# Mutating an antibody Fv against N-acetylglutamate synthase

The target is N-acetylglutamate synthase, or possibly one domain of it. The site is mostly a surface of strands with adjoining loops, where many charged and polar side chains lie among small hydrophobic patches.

Target sequence: MSTAVPNIYNNKTFRPASNSDNGEVDDTTRFHYHQDGSIVWAEYSGGSIAKGSLIATVKEDGSLDMRYHHVNTQGELMTGRCQSIPETLKDGRLRLKETWQWTSGDESSGESVLEEVRE

Starting antibody Fv: VH: QVQLVQSGAEVKKPGASVKVSCKASGYTDTSLYINWVRQATGQGLEWMGWMDLGLGLTGYAQKFQGRVTMTRNTSISTAYMELSSLRSEDTAVYYCARLLIGGPPESDDDLPVWGQGTTVTVSS VL: QSVLTQPPSVSAAPGQKVTISCSGSSSLPDWGIVYWYQQLPGTAPKLLIYSNNKRPSGIPDRFSGSKSGTSATLGITGLQTGDEADYYCGTNDFSGSYPVVFGGGTKLTVL

Predicted structure:
């Protein structure tokens, strides 16, 4: 039985739980995710990020193939790519395991973890 | 602290199916993504697929598409791997494991843990 | 399908150093993350290195990892007879449908 991609991202907010030293997110950064079918997008800001946006496609296993861009607090335009893999915590929240690379600047790479925020 | 305990050894004839269980315990708010990895005698590790126990989302290696089915029973924290149309080359030890899949571990509780392995022998 | 290439075997004397290479084609790009596992005979694999070069608690610092471009290396110094095992590199292959890929394994003999 072939299935459509999972609809697990819509209207969810994520915060960073960890990031590599060369990333620009911190505890104040928030990602507001949306999903329509196989397309995911988000707005984000906080930490070293003034305003950011990402777009991704989602596969049947829930993983995301993502492109992002933002203006940081130094006024620089930053771009990158990311692969994001969802895990479900015991309490039902999502955790996103990410491997990313800047496509601007020094083109360095890193890892990060995002966790779903609930009120 | 996470432990993965697998079902016992199986002997099967060609053309049969085998279903191996993997019961998870000792986890708290950490993720529980169960991977299945097999290893024939004298051979390397071969990833078969994975499942997120919470959402039931699966990904299968292309080699096993159509022959492998991964299921779960969340009330007893148990994952299952079923391999059908068995052949002699499917004789192997089958492991369930939580593996690292991008992102750094958040604590020692996120480090990989492997089940003890389940020997499946396919012989006529 | 992705391939990670390791030498099939390496050997060295006790006390010496050995390195084990792992290289990918498209499956291990510059930004890829490599893991290393040790598998002693009759046991499940044990994590030695994660995130290219980090050691879990309890792994001695004579085990080291590095990655440069599409190649990774496991280094073992001060070889002991107990290090005789199979060693596997692994990665996540985001270009295919295989989130987990293992190398073919390297048999380390300590003589």
């Amino acid at each position: 039985m072939s299935t459509a991609v999972p609809n697990i991202y819509n209207n969810k907010t994520f915060r960073p739980a960890s990031n590599s030293d060369n990333g620009e997110v911190d505890d104040t950064t928030r990602f507001h995710y949306h999903q329509d079918g196989s397309i995911v997008w988000a707005e984000y800001s906080g930490g070293s990020i003034a305003k950011g946006s990402l777009i991704a496609t989602v596969k049947e296993d829930g993983s995301l193939d993502m492109r992002y861009h933002h203006v940081n607090t130094q006024g620089e335009l930053m771009t990158g790519r990311c692969q994001s893999i969802p895990e479900t915590l015991k309490d039902g929240r999502l955790r996103l395991k990410e491997t990313w690379q800047w496509t601007s600047g020094d083109e360095s790479s890193g890892e990060s973890v995002l966790e779903e925020v609930r009120e | 602290q996470v432990q993965l305990v697998q079902s016992g050894a199986e002997v099967k004839k060609p053309g049969a199916s085998v279903k191996v269980s993997c019961k998870a315990s000792g986890y708290t708010d950490t993720s529980l993504y169960i991977n299945w990895v097999r290893q024939a005698t004298g051979q390397g590790l071969e990833w078969m697929g994975w499942m997120d126990l919470g959402l039931g989302l699966t990904g299968y290696a292309q080699k096993f598409q159509g022959r492998v089915t991964m299921t779960r029973n969340t009330s007893i924290s148990t994952a299952y791997m079923e391999l059908s149309s068995l052949r002699s080359e499917d004789t192997a030890v089958y492991y369930c494991a939580r593996l690292l899949i991008g992102g750094p571990p958040e604590s020692d509780d996120d480090l990989p843990v492997w089940g003890q392995g389940t020997t499946v022998t396919v012989s006529s | 399908q992705s391939v990670l290439t390791q030498p099939p075997s390496v050997s060295a004397a006790p006390g010496q150093k050995v390195t084990i290479s792992c290289s990918g084609s498209s499956s291990l790009p510059d930004w890829g993350i490599v893991y290393w596992y040790q598998q002693l005979p009759g046991t499940a694999p044990k994590l030695l290195i994660y995130s290219n070069n980090k050691r879990p608690s309890g792994i001695p610092d004579r085990f080291s990892g590095s990655k440069s471009g599409t190649s990774a290396t496991l280094g073992i110094t001060g070889l002991q007879t107990g290090d005789e095992a199979d060693y596997y590199c692994g990665t996540n292959d985001f270009s295919g449908s295989y989130p987990v890929v293992f190398g073919g394994g390297t048999k380390l003999t300590v003589l």

All structures and effects on binding here are computed rather than measured. Numbering runs sequentially along each chain, and the binder's residues are marked heavy or light. Each variant is compared with the parent sequence, the best design so far.

At the start, the heavy chain meets target Ile85 to Lys90 and forms a salt bridge to target Arg95. The light chain reaches target Lys59, Gln83, Thr99 and Glu111, among others.

## Threonine in place of light Ser97

Problem: Does the variant with threonine in place of light Ser97 bind less well than the parent sequence?

Solution: No, it is predicted to bind just as well. Neither residue keeps a steady target contact from this CDR-L3 position, so the added methyl group probably has nothing to meet. Serine stays.

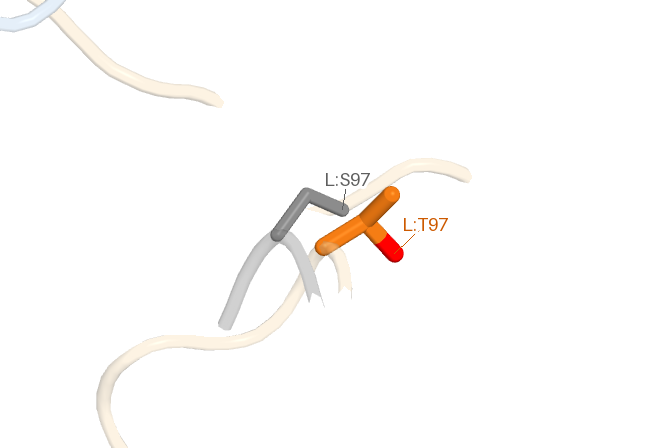
Threonine (orange) in place of light Ser97 (gray), with no target residue (otherwise blue) near enough to draw. Here and below, any dashes link polar atoms that lie close in one sampled model; the text goes by what most predictions agree on, which may be fewer bonds.

## Asparagine in place of heavy Gly54

Problem: Weaker or stronger: the binder with asparagine in place of heavy Gly54?

Solution: Neither, by prediction. In CDR-H2, glycine only grazes target Thr88, while asparagine rests against it and hydrogen-bonds to its backbone. The new bond may merely repay the cost of taking the amide out of water. Glycine stays.

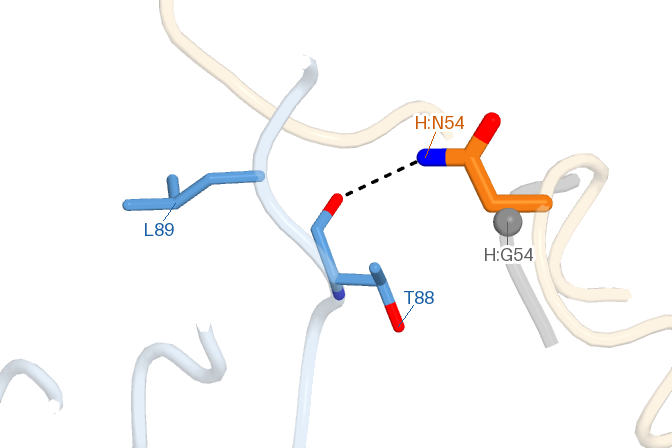
Asparagine in place of heavy Gly54, beside target Thr88 and Leu89.

## Glutamine in place of heavy Tyr33

Problem: Might you tell me whether glutamine in place of heavy Tyr33 makes a weaker binder?

Solution: Not weaker; predicted to be stronger, in fact. The CDR-H1 tyrosine hydrogen-bonds to the backbone of target Pro86 and lies against Glu87, whereas glutamine only brushes both. Elsewhere, heavy Pro104 gains contact with target Val113. Removing the bulky ring may let the loops settle differently, but the contacts do not fully explain the gain. This variant becomes the parent sequence.

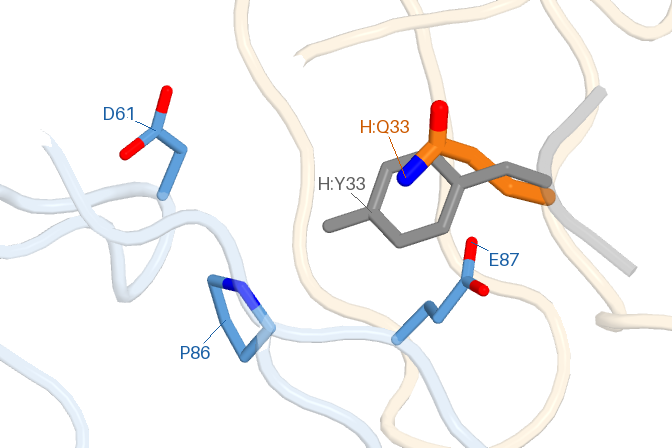
Glutamine in place of heavy Tyr33, with target Asp61, Pro86 and Glu87.

## Heavy Arg28, heavy Ile55 and light Ser30

Problem: Does binding suffer with arginine in place of heavy Thr28, isoleucine in place of heavy Leu55 and serine in place of light Asp30?

Solution: No, computed binding is about the same. Heavy position 28 (CDR-H1) still skims target Lys90, and heavy position 55 (CDR-H2) keeps its hydrophobic contact with target Ile8. Light position 30 (CDR-L1) trades a faint touch on target Ser109 for one on Gln101. Heavy Pro104 loses target Val113 without evident cost. None of the mutations is kept.

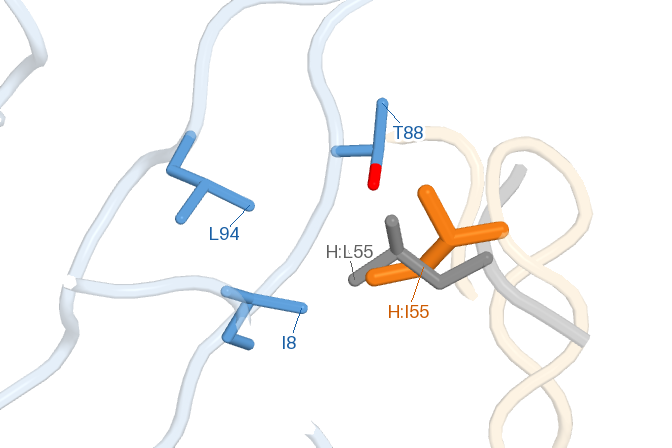
Isoleucine in place of heavy Leu55, near target Ile8, Thr88 and Leu94.

## Threonine in place of light Ser97, alongside heavy Gln33

Problem: Weaker or stronger: threonine in place of light Ser97, now that the parent sequence carries heavy Gln33?

Solution: Neither, as modelled. Serine now lightly touches target Lys59 and Asp61, and threonine holds no steady contact. Such glancing contacts seem to contribute little. Serine stays.

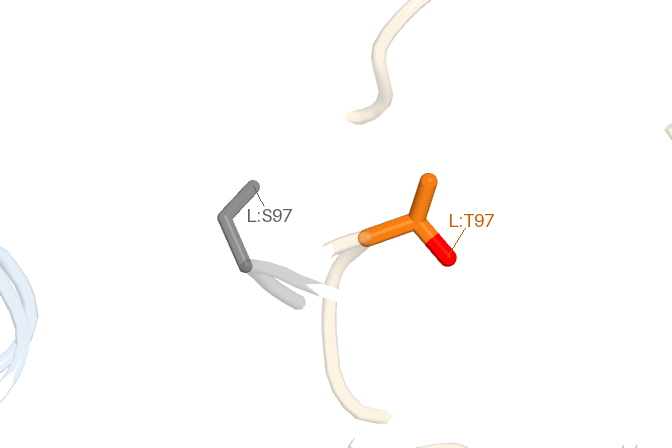
Threonine in place of light Ser97, with no target residue in drawing range.

## Valine in place of light Tyr98

Problem: Could you say whether valine in place of light Tyr98 weakens the binder?

Solution: Not weaker, just equivalent in the prediction. This CDR-L3 tyrosine scarcely reaches target Asp61, and valine has no lasting contact, so the ring appears dispensable. Heavy Pro104 again slips off target Val113. The parent sequence is unchanged.

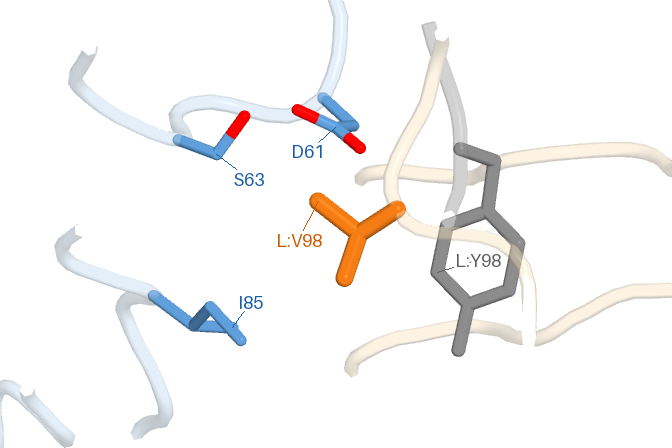
Valine in place of light Tyr98, with target Asp61, Ser63 and Ile85.

## Glycine in place of light Ser51

Problem: Does the variant with glycine in place of light Ser51 bind less well?

Solution: No, it is expected to bind just as well. Losing the CDR-L2 hydroxyl removes a hydrogen bond to target Glu111. However, the backbone of heavy Gly103 now bonds to that glutamate, and light Trp31 gains contact with target Trp100, which may compensate. Serine stays.

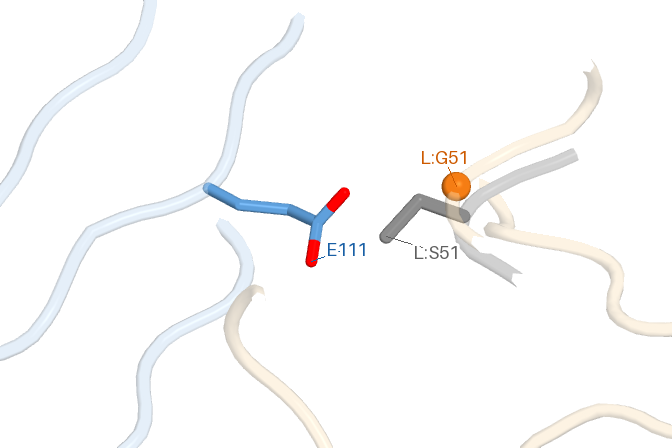
Glycine in place of light Ser51, beside target Glu111.

## Heavy Arg57, heavy Arg103 and light Asp96

Problem: Weaker or stronger: arginine in place of both heavy Leu57 and heavy Gly103, with aspartate in place of light Gly96?

Solution: Far weaker, by prediction. In the parent sequence, heavy Leu57 (CDR-H2) rests on target Pro6 and Asp61, heavy Gly103 (CDR-H3) skims the strands around target Glu98 and Glu111, and the backbone of light Gly96 (CDR-L3) bonds to target Lys59. The variant cannot be placed reliably, so its contacts are unknown. Charged side chains may not fit where the glycines sit, but no single mutation can be blamed. All are dropped.

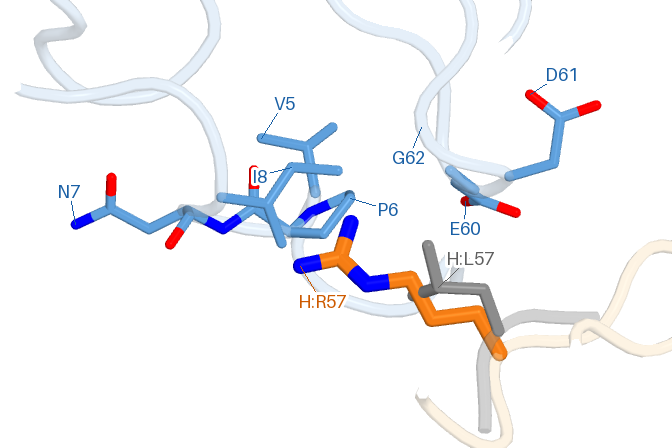
Arginine in place of heavy Leu57, laid onto the parent's pose near target Pro6, Ile8, Glu60 and Asp61.

## Serine in place of heavy Asp52

Problem: Might serine in place of heavy Asp52 make this a weaker binder?

Solution: Not weaker, just equivalent as computed. Serine gives up a CDR-H2 hydrogen bond to target Thr88, but heavy Trp50 gains one to target Asp61. Heavy Leu55 shifts from target Ile8 to Pro86 and Thr88, and heavy Pro104 loses target Val113. Gains and losses appear to cancel, and aspartate stays.

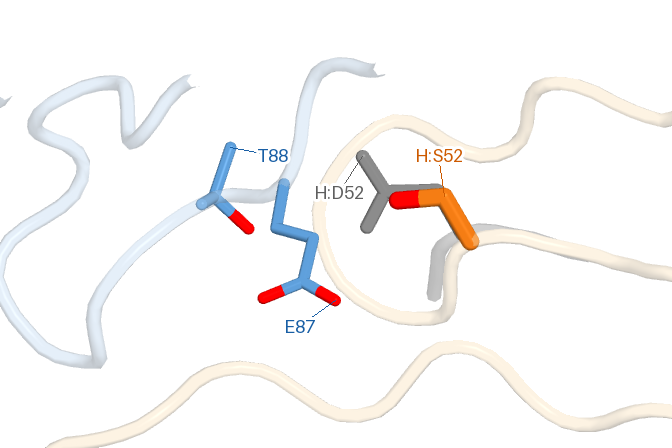
Serine in place of heavy Asp52, beside target Glu87 and Thr88.

## Arginine in place of light Ile33

Problem: Does the variant with arginine in place of light Ile33 bind less well?

Solution: No, just as well in the prediction. The CDR-L1 isoleucine lies against target Thr99 and Glu111. Arginine forms a salt bridge to target Glu111, contacts Gly110 and hydrogen-bonds to the side chain and backbone of Ser109. Desolvating and immobilizing a long charged side chain may offset these attractions. Isoleucine stays.

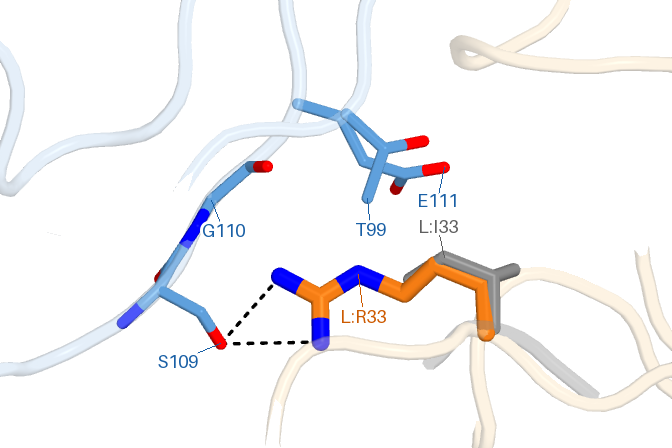
Arginine in place of light Ile33, with target Thr99, Ser109, Gly110 and Glu111.

## Heavy Ser29, heavy Val106 and light Val98

Problem: Weaker or stronger: serine in place of heavy Asp29, with valine in place of both heavy Glu106 and light Tyr98?

Solution: Stronger, as modelled. Heavy Glu106 (CDR-H3) touches target Ala17 but sits near the like charge of target Glu115. Valine removes that charge, keeps target Ala17 and adds Arg95 and Val113. In CDR-H1, heavy position 29 still only grazes target Lys90, though heavy Thr30 gains a backbone hydrogen bond to it. Light Val98 has no steady contact and makes no difference alone. Relieved repulsion and better packing are a plausible explanation, but neither heavy mutation is tested separately. All three enter the parent sequence.

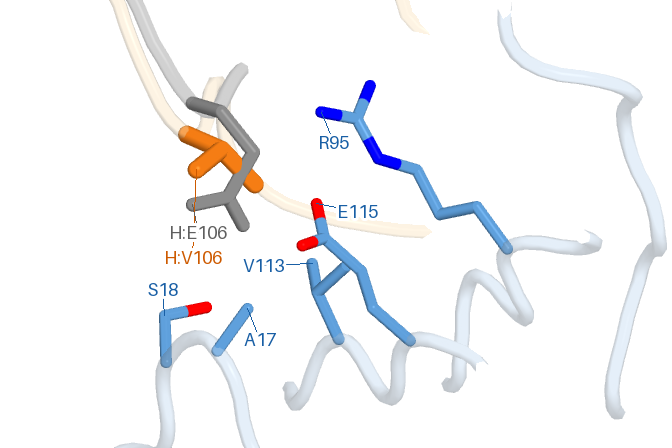
Valine in place of heavy Glu106, with target Ala17, Arg95, Val113 and Glu115.

## Heavy Arg57, heavy Leu103 and light Asp96

Problem: Could you tell me whether binding weakens with arginine in place of heavy Leu57, leucine in place of heavy Gly103 and aspartate in place of light Gly96?

Solution: Yes, it is predicted to be far weaker. The original residues respectively contact target Pro6, skim the strands and bond to target Lys59, while the variant has no trustworthy placement. Leucine is neutral, so charge at heavy position 103 cannot be the whole explanation. Bulk there, or either accompanying mutation, could be responsible. None is kept.

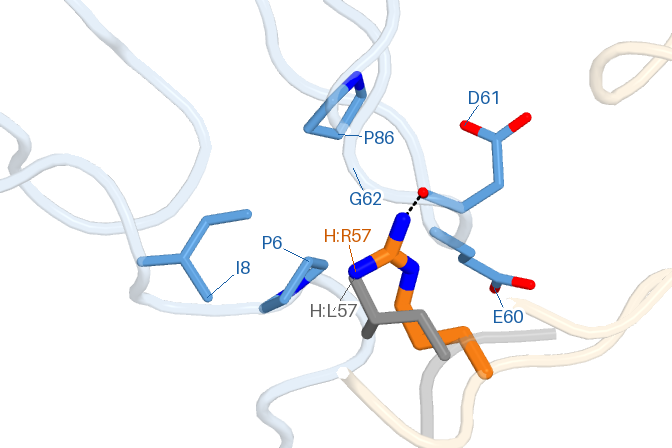
Arginine in place of heavy Leu57, with target Pro6, Ile8, Asp61 and Pro86.

## Serine in place of light Pro99

Problem: Does the variant with serine in place of light Pro99 bind less well?

Solution: No, it is predicted to bind better. Neither residue steadily touches the target, but the CDR-L3 neighbours gain contacts. The backbones of light Phe94 and light Val98 hydrogen-bond to target Lys59 and Asp61 respectively, and light Ser97 settles against that aspartate. Proline restricts the backbone, so serine probably frees the loop to fit more closely. The mutation joins the parent sequence.

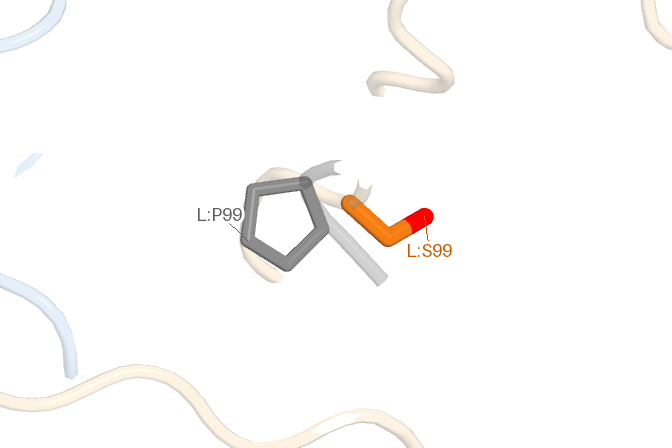
Serine in place of light Pro99, with no target residue close enough to show.

## Isoleucine in place of heavy Val106

Problem: Weaker or stronger: the binder with isoleucine in place of heavy Val106?

Solution: Neither, as computed. Isoleucine keeps target Ala17 and Val113 but loses Arg95. Either branched hydrophobic side chain seems to suit this patch. Valine stays.

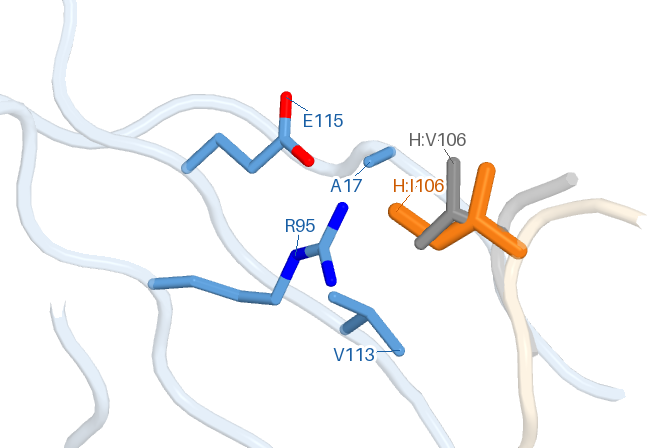
Isoleucine in place of heavy Val106, with target Ala17, Arg95, Val113 and Glu115.

## Valine in place of heavy Leu55

Problem: I wonder, does valine in place of heavy Leu55 make a weaker binder?

Solution: Not weaker, just equivalent by prediction. The shorter side chain loses target Ile8 and only brushes Thr88, while heavy Leu57 gains target Gly62. Reaching target Ile8 thus appears optional. Leucine stays.

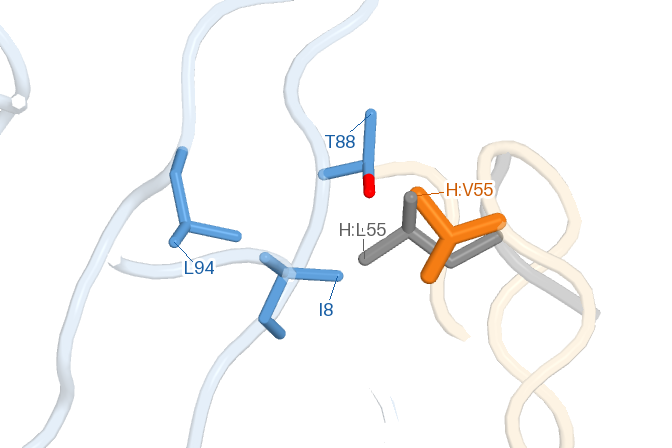
Valine in place of heavy Leu55, near target Ile8, Thr88 and Leu94.

## Light Leu94, His97 and Ile98

Problem: Does binding suffer with leucine in place of light Phe94, histidine in place of light Ser97 and isoleucine in place of light Val98?

Solution: No, modelled binding is about the same. Leucine keeps target Gln83 and Thr99 but loses Ile85 and the bond to Lys59. Histidine sits more loosely than serine on target Asp61. Isoleucine retains valine's contacts and adds packing against target Asp61 and Ser63.

Elsewhere, heavy Gln33 bonds to target Glu87 and light Trp31 reaches target Trp100, while heavy Trp50 loses target Asp61 and light Gly96 its bond to target Lys59. The exchange seems even, and the parent sequence stands.

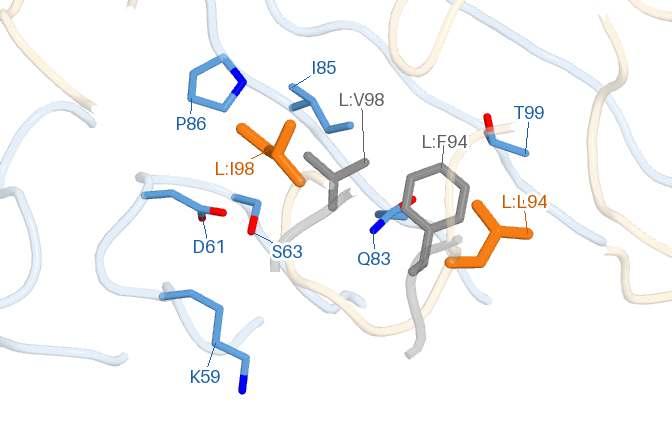
Leucine in place of light Phe94 and isoleucine in place of light Val98, with target Lys59, Asp61, Gln83 and Ile85.

## Asparagine in place of heavy Ser31

Problem: Weaker or stronger: the binder with asparagine in place of heavy Ser31?

Solution: Neither, in the prediction. A CDR-H1 hydrogen bond to target Glu87 gives way to simple packing, and heavy Leu32 no longer rests on target Thr88. That bond appears replaceable. Serine stays.

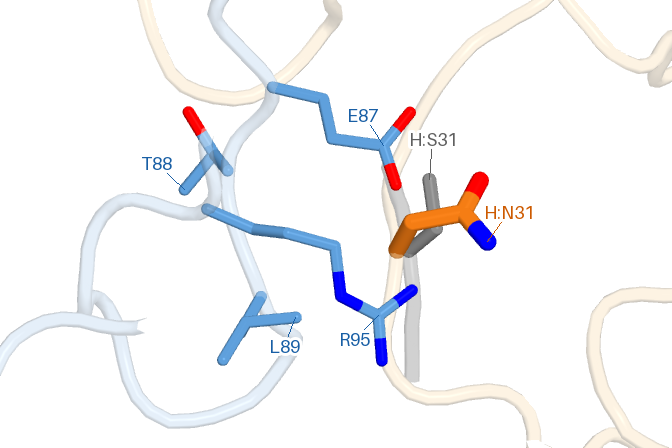
Asparagine in place of heavy Ser31, with target Glu87, Thr88, Leu89 and Arg95.

## The resulting design

The best design overall is: VH: QVQLVQSGAEVKKPGASVKVSCKASGYTSTSLQINWVRQATGQGLEWMGWMDLGLGLTGYAQKFQGRVTMTRNTSISTAYMELSSLRSEDTAVYYCARLLIGGPPVSDDDLPVWGQGTTVTVSS VL: QSVLTQPPSVSAAPGQKVTISCSGSSSLPDWGIVYWYQQLPGTAPKLLIYSNNKRPSGIPDRFSGSKSGTSATLGITGLQTGDEADYYCGTNDFSGSVSVVFGGGTKLTVL

It carries heavy Ser29, Gln33 and Val106 with light Val98 and Ser99. It is predicted to bind far better than the start, with a confidently modelled interface.

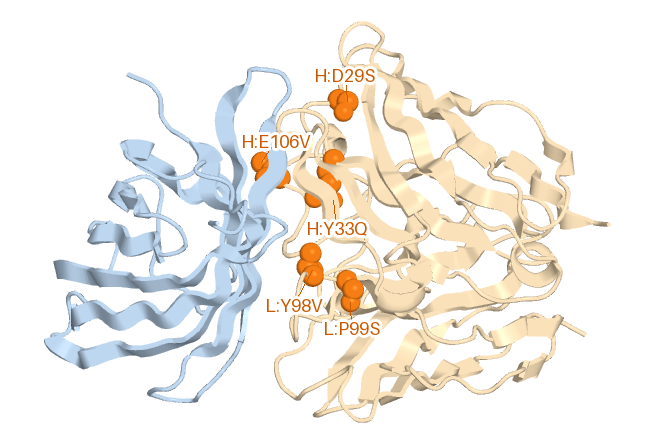
The final complex, with the target pale blue, the binder pale orange and side chains that differ from the start as orange spheres.

## What this target wants from a binder

The predictions favor loops that lie close enough for backbone hydrogen bonds. Heavy Thr30 and Leu32 pair with target Lys90 and Thr88, heavy Gly102 with target Glu98 and Thr99, and CDR-L3 with target Lys59 and Asp61. Serine is favored over proline at light position 99, and glutamine over tyrosine at heavy position 33, although neither makes much contact itself.

The favored designs also cover the hydrophobic patches, with valine or isoleucine at heavy position 106 against target Ala17 and Val113, and heavy Ile101 and light Phe94 and Val98 around target Ile85. Heavy Asp110 pairs with target Arg95, and light Trp31 covers target Thr99 and Gln101, though neither is varied. Extra polar bonds from heavy position 54 or light position 33 bring no predicted gain.

The predictions suggest keeping negative charge away from target Glu115. Above all, they disfavor combining a bulky residue at heavy position 103 with arginine at heavy position 57 and aspartate at light position 96.